# Substitutions in an antibody against Plasmodium replication factor A protein 3

Target, Plasmodium replication factor A protein 3: MEQFIAPRVNKKYLNKFYNKNVRIVGKVLKKEGGELTLQTCDNEEIKCFLSESQGEDKLDQYVEVLGKVNEDDTLSDIVYVQNGGNSLNLNEINNLINLTFLEEFGEIF

Starting antibody Fv, with each chain numbered sequentially: VH: QVQLQESGPGLVKPSQTLSLTCTVSGGSISSIGYGWSWIRQPPGKGLEWIGVIAYGGETYYSPSLKSRVSISWDTSKNQFSLKLSSVTPADTAVYYCARRYFGPYGFGLGYWGQGTMVTVSS VL: QSALTQPPSVSGTPGQSVTISCAGANNFFLVNDPVSWYQQLPGTAPKLMIYKNSERPSGIPDRFSGSKSGNTASLTISGLQAEDEADYYCASLTLSIHIVFGTGTKLTVL

Computed backbone of the complex, before any changes:
């Protein structure tokens, strides 16, 4: 059973997750077969290396990718690429992601 | 214990601005890691998220309401407010305020106000 | 249409178990994000019953349990009591990290 509880991150926090799974929301800049290039929510670029079958999928303008972070700041071992439609506000999502990376969190309830 | 209570007029005329305030007690509205949300429920229907003001003061709104909604806070009074402009009878609902957790792996609306009914009618 | 679909109603008898489902609009909607569940007793505000798919806040009895498998989350109420008669809503996050509620389920205790 696979758990999809990996944190949403932007490029700024990627180095905290080398060799770990993360979720990246981004705008599709380029897709060449198995190589997907995204604009991250903090306006950087990352490459995601897809499987052959994933490379055949039709993508919306915005996607979420769950995969393992490589030490060169790329993603591989992609678990999924999920379509996110054509109208996400990346700056708003970036601000929300940054809110989740605080030193302390209070009681949920 | 954190407690929330909505206040504001129960009747608003069409085309006017609906204005509600939520008073927070038992905790600071500026507490890091939380946000303060408005949710509404038309009679006999489901819950609809309106928006949130997060710690630090940034606001986020449902796309369907974004053009008409404004959420703000007054940290000195420990209150946050909803303004919804150009109302119609379709905006008739019970309005709730609630606290949202912003942690990395979870979310939840753990504390809710009692709700206040707002009727939009001539 | 809501992104999170629930059955409009379910029913059970005292002492039995009932399960309320919450299904995402696409195959991956709920796989990505945690689900929370809310109970709304008649005439009252919603109350958080389950968060993070299966966690109970303090004070919530363990006869309320949550699970998620694939694109479907479930709330199970065992040892059903008359006081459990309420509306139940699931909620999760969009890719914009906005909250979305399910369509709601009316539980009737017969």
């Amino acid at each position: 059973m696979e758990q999809f509880i990996a944190p949403r991150v932007n490029k700024k926090y990627l180095n905290k997750f080398y060799n770990k799974n993360v979720r990246i929301v981004g705008k599709v800049l380029k897709k060449e077969g198995g190589e997907l290039t995204l604009q991250t929510c903090d306006n950087e670029e990352i490459k995601c290396f897809l499987s052959e079958s994933q490379g055949e999928d039709k993508l919306d303008q915005y996607v979420e990718v769950l995969g393992k972070v490589n030490e060169d700041d790329t993603l591989s071992d992609i678990v999924y690429v999920q379509n996110g439609g054509n109208s996400l506000n990346l700056n708003e999502i970036n601000n929300l992601i940054n809110l989740t990376f605080l030193e302390e969190f209070g009681e949920i309830f | 214990q954190v407690q929330l209570q909505e206040s504001g007029p129960g009747l608003v005329k069409p085309s006017q601005t609906l204005s509600l305030t939520c008073t927070v007690s038992g905790g600071s509205i500026s507490s890091i890691g939380y946000g303060w949300s408005w949710i509404r429920q038309p009679p006999g229907k489901g819950l609809e998220w309106i928006g949130v003001i997060a710690y630090g003061g940034e606001t986020y709104y449902s796309p369907s309401l974004k053009s008409r909604v404004s959420i703000s806070w007054d940290t000195s009074k420990n209150q946050f407010s909803l303004k919804l402009s150009s109302v119609t009878p379709a905006d008739t609902a019970v309005y709730y305020c609630a606290r949202r957790y912003f942690g990395p792996y979870g979310f939840g609306l753990g504390y809710w106000g009692q709700g206040t009914m707002v009727t939009v009618s001539s | 249409q809501s992104a999170l679909t629930q059955p409009p109603s379910v029913s059970g008898t005292p002492g039995q178990s009932v399960t309320i489902s919450c299904a995402g609009a696409n195959n991956f909607f709920l796989v990505n994000d945690p689900v929370s569940w809310y109970q709304q007793l008649p005439g009252t505000a919603p109350k958080l019953m389950i968060y993070k798919n299966s966690e109970r806040p303090s004070g919530i009895p363990d006869r309320f349990s949550g699970s998620k498998s694939g694109n479907t989350a479930s709330l199970t109420i065992s040892g059903l009591q008359a006081e459990d008669e309420a509306d139940y809503y699931c909620a999760s996050l969009t890719l914009s990290i906005h909250i979305v509620f399910g369509t709601g389920t009316k539980l009737t205790v017969l």

All structures and binding outcomes described here are computed rather than measured.

1. Heavy G33→V is predicted to bind far worse than the starting design, which remains the baseline. The glycine, in CDR-H1, only grazes target F105, yet with valine the complex cannot be modelled reliably. The site may lack room for a branched side chain, or the loop may need a backbone conformation that glycine allows.

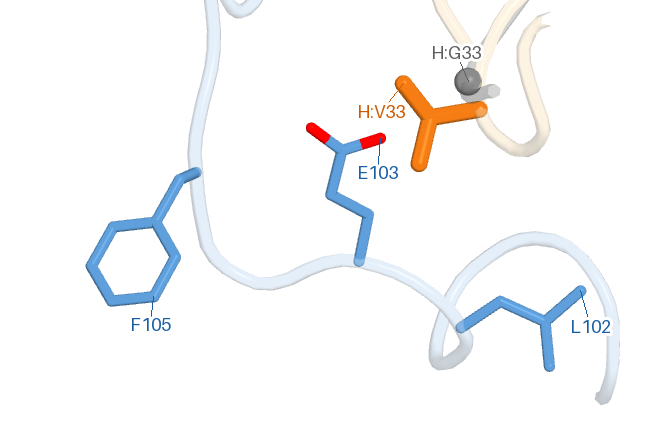
Heavy G33→V near target L102, E103 and F105, with the old side chain gray, the new one orange and the target's residues blue. The close-ups each come from a single predicted structure, whose polar contacts are dashed; the text follows the consensus of the predictions, so the two can differ.

2. By the model's reckoning, the mutant with heavy L109→F and light N32→L binds about as well as the baseline. Heavy 109, in CDR-H3, loses a faint contact with target F109. In CDR-L1, light N32 hydrogen-bonds to target R23, E64, Y80 and Q82, whereas leucine merely brushes R23, L66 and Y80. Those bonds may be worth little, since exposed polar groups can bond to water instead. Neither substitution is kept.

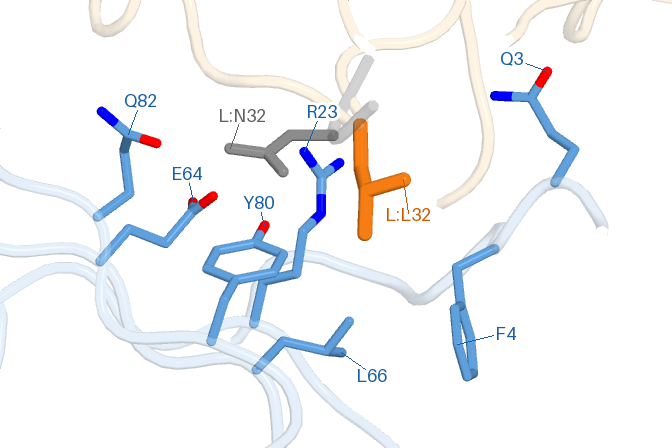
Light N32→L among target R23, E64, L66, Y80 and Q82.

3. The heavy G103→I mutant roughly keeps its predicted affinity. This CDR-H3 glycine lies at the fringe of target T100 and F105, and isoleucine reaches target F109. Light L95 gains contact with target G84, while light Y51 loses target I108. The gains and losses may cancel, and the baseline stands.

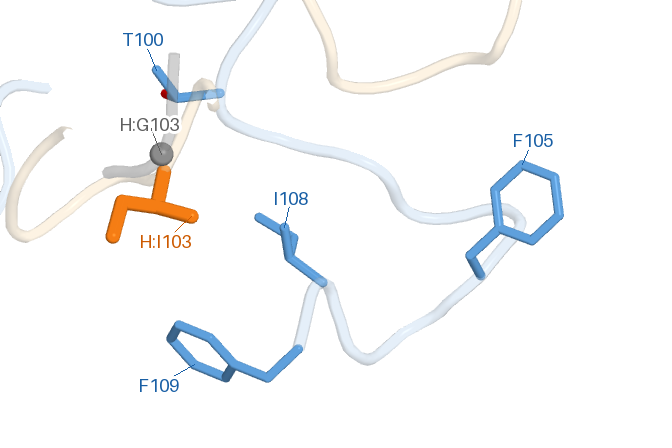
Heavy G103→I with target T100, F105, I108 and F109.

4. As a result of light D33→E, predicted affinity rises, and this mutant becomes the baseline. Both acids form salt bridges from CDR-L1 to target R8 and R23, but glutamate is longer by a methylene group. Light F28 and V31 now rest against target Y80, and light N32 meets I5 while giving up hydrogen bonds to E64 and Y80. Heavy Y101 also leaves target I108. The extra reach plausibly lets the loop settle better while keeping its charges paired.

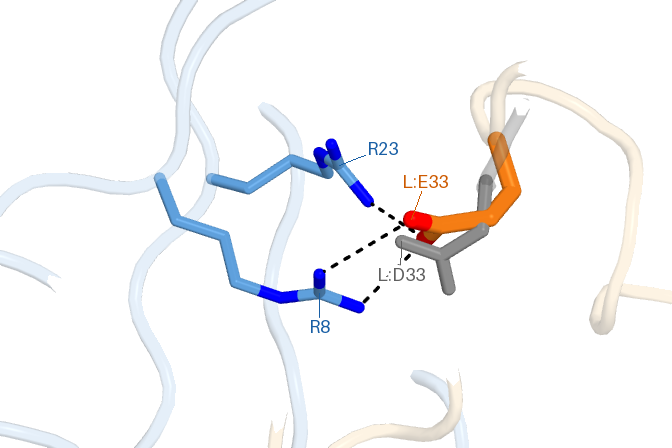
Light D33→E beside target R8 and R23.

5. Heavy Y105→F, compared with the baseline, gives weaker predicted binding and is set aside. Removing the hydroxyl leaves this CDR-H3 ring against target P7 and adds contact with target F109. In CDR-L1, light F29 and N32 replace F28 and V31 against target Y80 and Q82, and light E33 approaches the like-charged target E64. The cost may lie in that rearrangement, since the ring itself loses no partner.

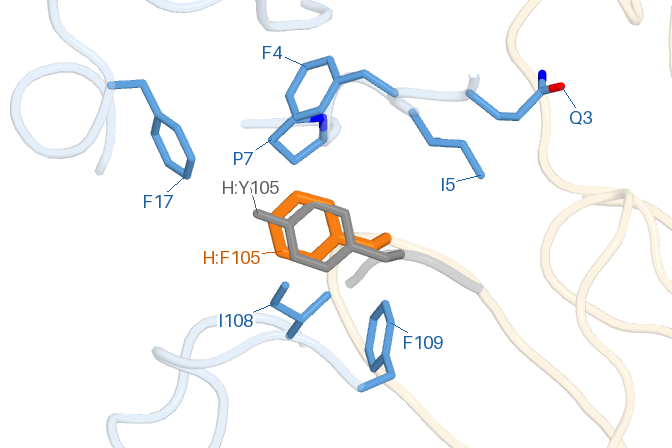
Heavy Y105→F with target F4, I5, P7, F17 and F109.

6. The model rates the mutant with heavy Y60→R and heavy F102→K a far weaker binder than the baseline. The original rings, in CDR-H2 and CDR-H3, both cover L96 and L99 on the target's helix. Arginine finds no stable partner, lysine only skims target T100 and E103, and the antibody shifts position. Charged side chains are probably poor covers for these leucines, although the two effects cannot be separated. Both are discarded.

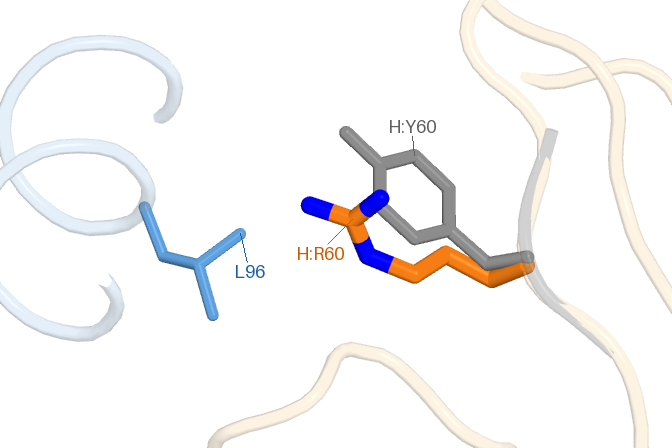
Heavy Y60→R near target L96, with the old binder laid onto the new pose.

7. The heavy P104→L mutant loses predicted affinity and is not retained. Proline in CDR-H3 sits against target T100, and leucine extends this contact to P7 and F101, while light P34 parts from target I5. A wider contact need not be a better one: proline restricts the backbone, and that restraint may matter more than the added surface.

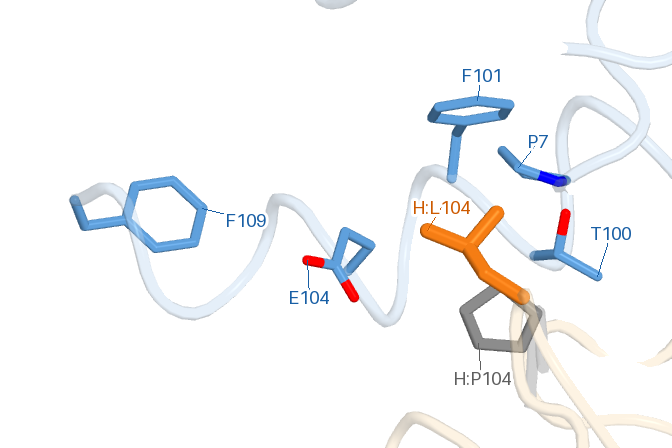
Heavy P104→L among target P7, T100 and F101.

8. With heavy A54→I and light H98→Q, predicted affinity increases, and both enter the baseline. In CDR-H2, alanine hardly reaches target L99, whereas isoleucine nestles against it as heavy Y55 withdraws. In CDR-L3, glutamine gives up the histidine's hydrogen bond to target E92. Heavy Y34 and R99 also engage target E107, by a hydrogen bond and a salt bridge respectively. Closer hydrophobic contact with target L99 is a reasonable explanation, but neither substitution is tested alone.

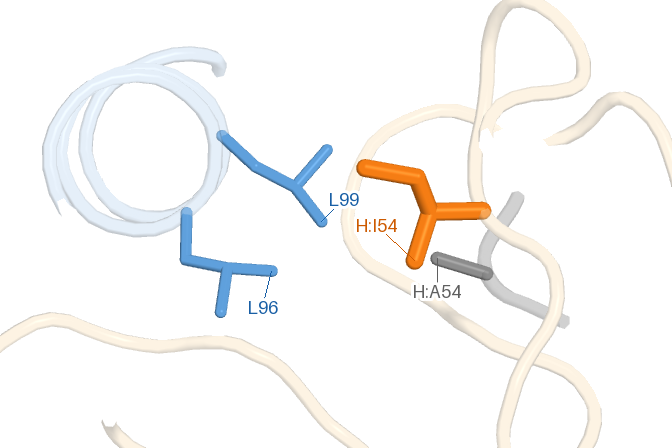
Heavy A54→I facing target L96 and L99.

9. Heavy G103→Y with light L95→T is computed to be far worse than the baseline, so neither is adopted. Tyrosine, like glycine, makes only glancing contact with target T100. In CDR-L3, leucine lies against target E64 and Q82, but the shorter, more polar threonine holds neither. The antibody moves, and heavy Y60 loses target L96. Either the lost leucine surface or the bulky new ring could be responsible.

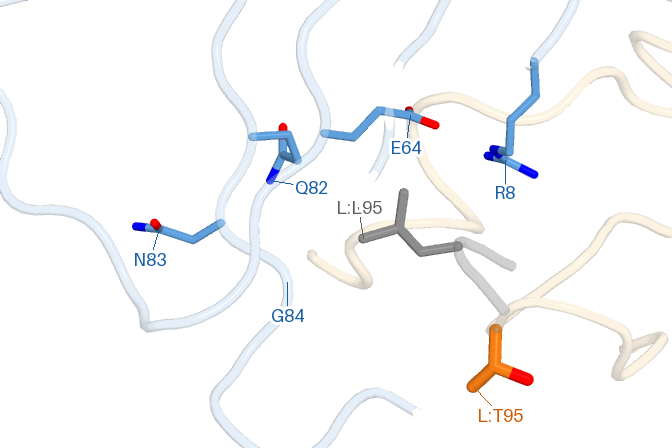
Light L95→T near target R8, E64, Q82, N83 and G84.

10. According to the model, the mutant with heavy Y101→F and heavy G103→N is about as good a binder as the baseline. In CDR-H3, phenylalanine preserves the tyrosine's contacts with target I108 and F109, suggesting that the hydroxyl is dispensable. Asparagine remains as marginal to target T100 as glycine. A salt bridge from heavy K66 to target E92 disappears without evident cost. The baseline is unchanged.

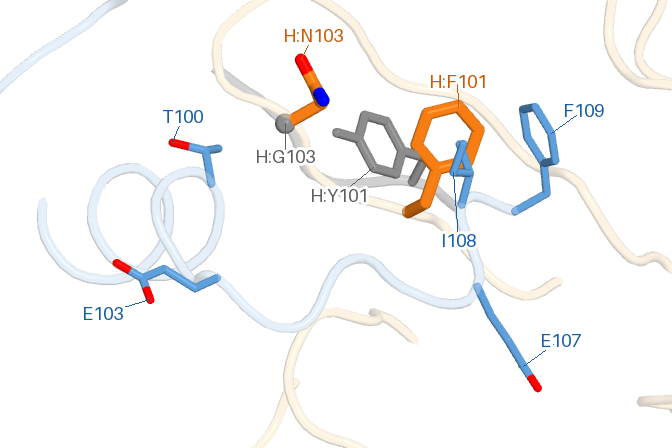
Heavy Y101→F and heavy G103→N with target T100, E107, I108 and F109.

11. The mutant with heavy I32→M and light L95→Y loses much of its predicted affinity and is dropped. In CDR-H1, methionine retains the isoleucine's contact with target L102. Tyrosine at light 95 abandons target E64 and Q82 for V25, L88 and I93, and heavy P104 loses target F101. The larger ring may not fit the leucine's site, though the flexible methionine could share the cost.

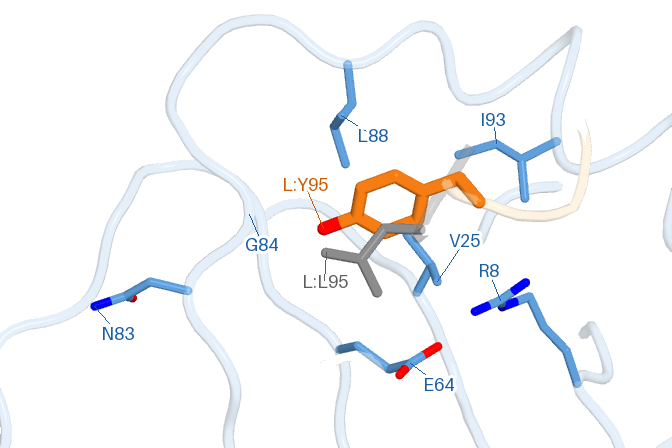
Light L95→Y among target V25, E64, L88 and I93.

12. As a result of heavy Y101→M, predicted affinity falls, leaving the baseline in place. Methionine still meets target I108 and F109, but heavy Y34, R99 and Y111 lose hydrogen bonds to target E107 and F109. Since phenylalanine is tolerated in mutant 10, a flat, rigid ring may support this region better than a flexible chain.

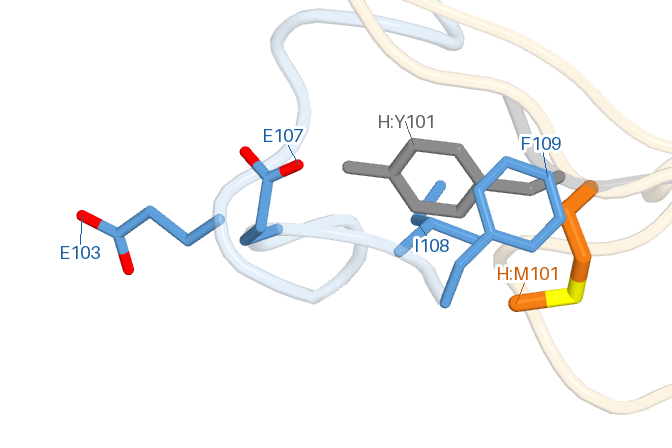
Heavy Y101→M beside target E107, I108 and F109.

13. Heavy I54→R with light F29→V gives far poorer predicted binding than the baseline, and neither is carried forward. Beforehand, the isoleucine contacts target L99, and the CDR-L1 phenylalanine lies against target Y80 and Q82. The mutant yields no dependable model of the complex, so its contacts are unknown. Placing a charge beside a leucine and removing an aromatic contact are both plausible causes.

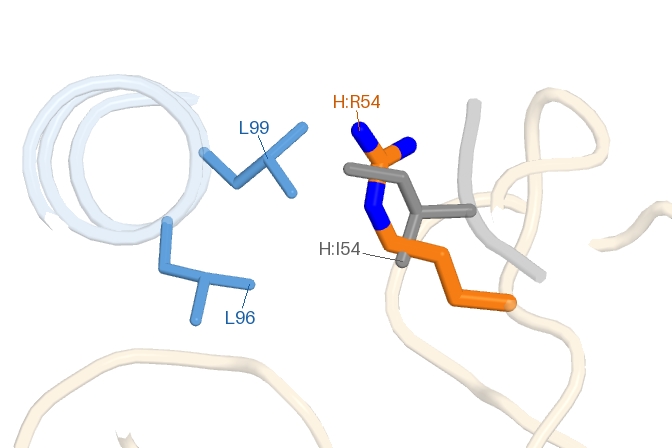
Heavy I54→R near target L96 and L99.

14. By the model's estimate, the mutant with heavy Y105→F and light Y51→E is a stronger binder than the baseline, and it takes that role. The phenylalanine contacts target F4 as well as P7. Light 51, a framework position, gives up target I108 and F109, and the glutamate finds no lasting partner. Heavy Y34 also releases target E107. Because heavy Y105→F alone is unfavorable in mutant 5, the gain may depend on light Y51→E or on the substitutions kept from mutant 8. The contacts do not settle which.

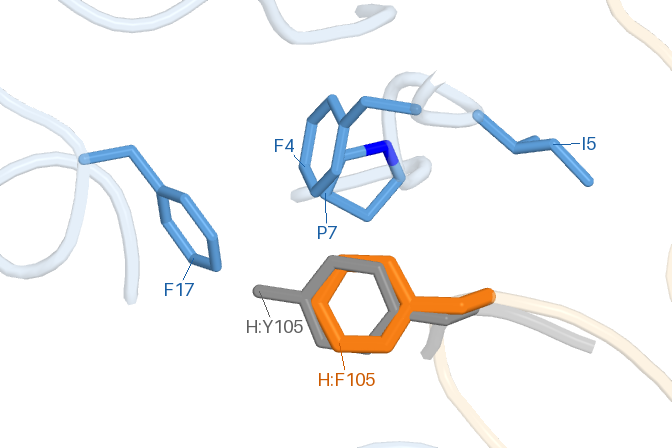
Heavy Y105→F with target F4, I5, P7 and F17.

15. The mutant with light N53→L and light L95→F is expected to lose affinity and is passed over. In CDR-L2, leucine trades a slight contact with target I5 for one with Q3. Phenylalanine at light 95 keeps target E64 but exchanges L88 for Q82, N83 and G84, while light N32 replaces P34 against target I5. Leucine may simply fit position 95 best, although every replacement tried there comes with a second substitution.

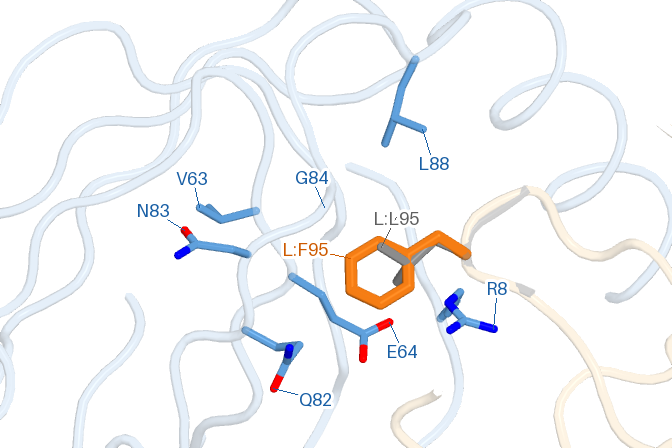
Light L95→F among target E64, Q82, N83, G84 and L88.

16. As a result of heavy P104→T, predicted affinity drops sharply, and the baseline is retained. Threonine keeps the proline's contacts with target T100 and F101 and adds E104, while light P34 loses target I5, as in mutant 7. Both replacements add contacts yet fare worse, which suggests that proline's rigid ring shapes CDR-H3 for this site.

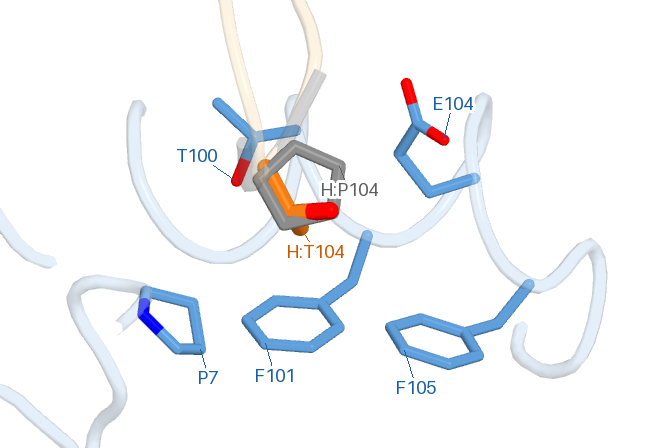
Heavy P104→T beside target T100, F101 and E104.

The best design is mutant 14, which carries heavy A54→I and Y105→F together with light D33→E, Y51→E and H98→Q. It is predicted to bind far better than the starting design, and its interface is modelled with confidence.

Final sequence: VH: QVQLQESGPGLVKPSQTLSLTCTVSGGSISSIGYGWSWIRQPPGKGLEWIGVIIYGGETYYSPSLKSRVSISWDTSKNQFSLKLSSVTPADTAVYYCARRYFGPFGFGLGYWGQGTMVTVSS VL: QSALTQPPSVSGTPGQSVTISCAGANNFFLVNEPVSWYQQLPGTAPKLMIEKNSERPSGIPDRFSGSKSGNTASLTISGLQAEDEADYYCASLTLSIQIVFGTGTKLTVL

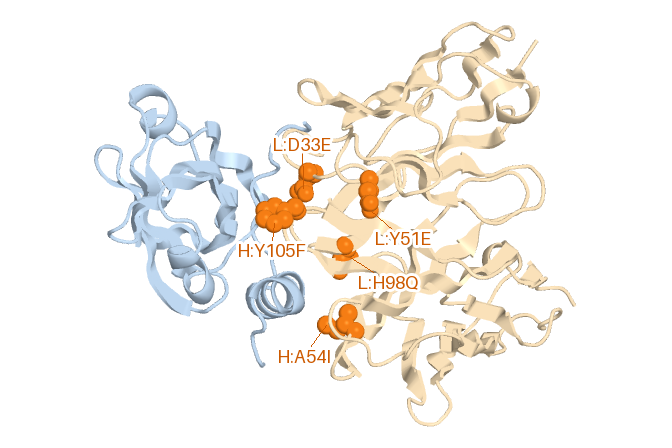
The whole final complex, with the target pale blue, the binder pale orange and the side chains that differ from the start as orange spheres.

For this target, the predictions favor hydrophobic cover along the helix from E92 to L102. Aromatic rings at heavy 60 and 102 meet target L96, as does light I97, while isoleucines at heavy 54 and 32 meet target L99 and L102. Proline is preferred at heavy 104, against target T100 and F101. Phenylalanine at heavy 105 covers target F4 and P7, but is favored only in the company of the later substitutions.

On the neighboring surface, the predictions favor an acid at light 33, with glutamate ahead of aspartate, to pair with target R8 and R23. The best design also retains light F29 against target Y80 and Q82, light P34 against I5, and light L95 against E64 and L88. Contacts with the target's last residues, E107 to F109, appear dispensable in that design.

The predictions argue against valine in place of heavy G33, loss of the proline at heavy 104, and methionine in place of the ring at heavy 101. Less certainly, because the evidence comes from paired substitutions, they argue against changing light L95 and against positive charges facing target L96 and L99.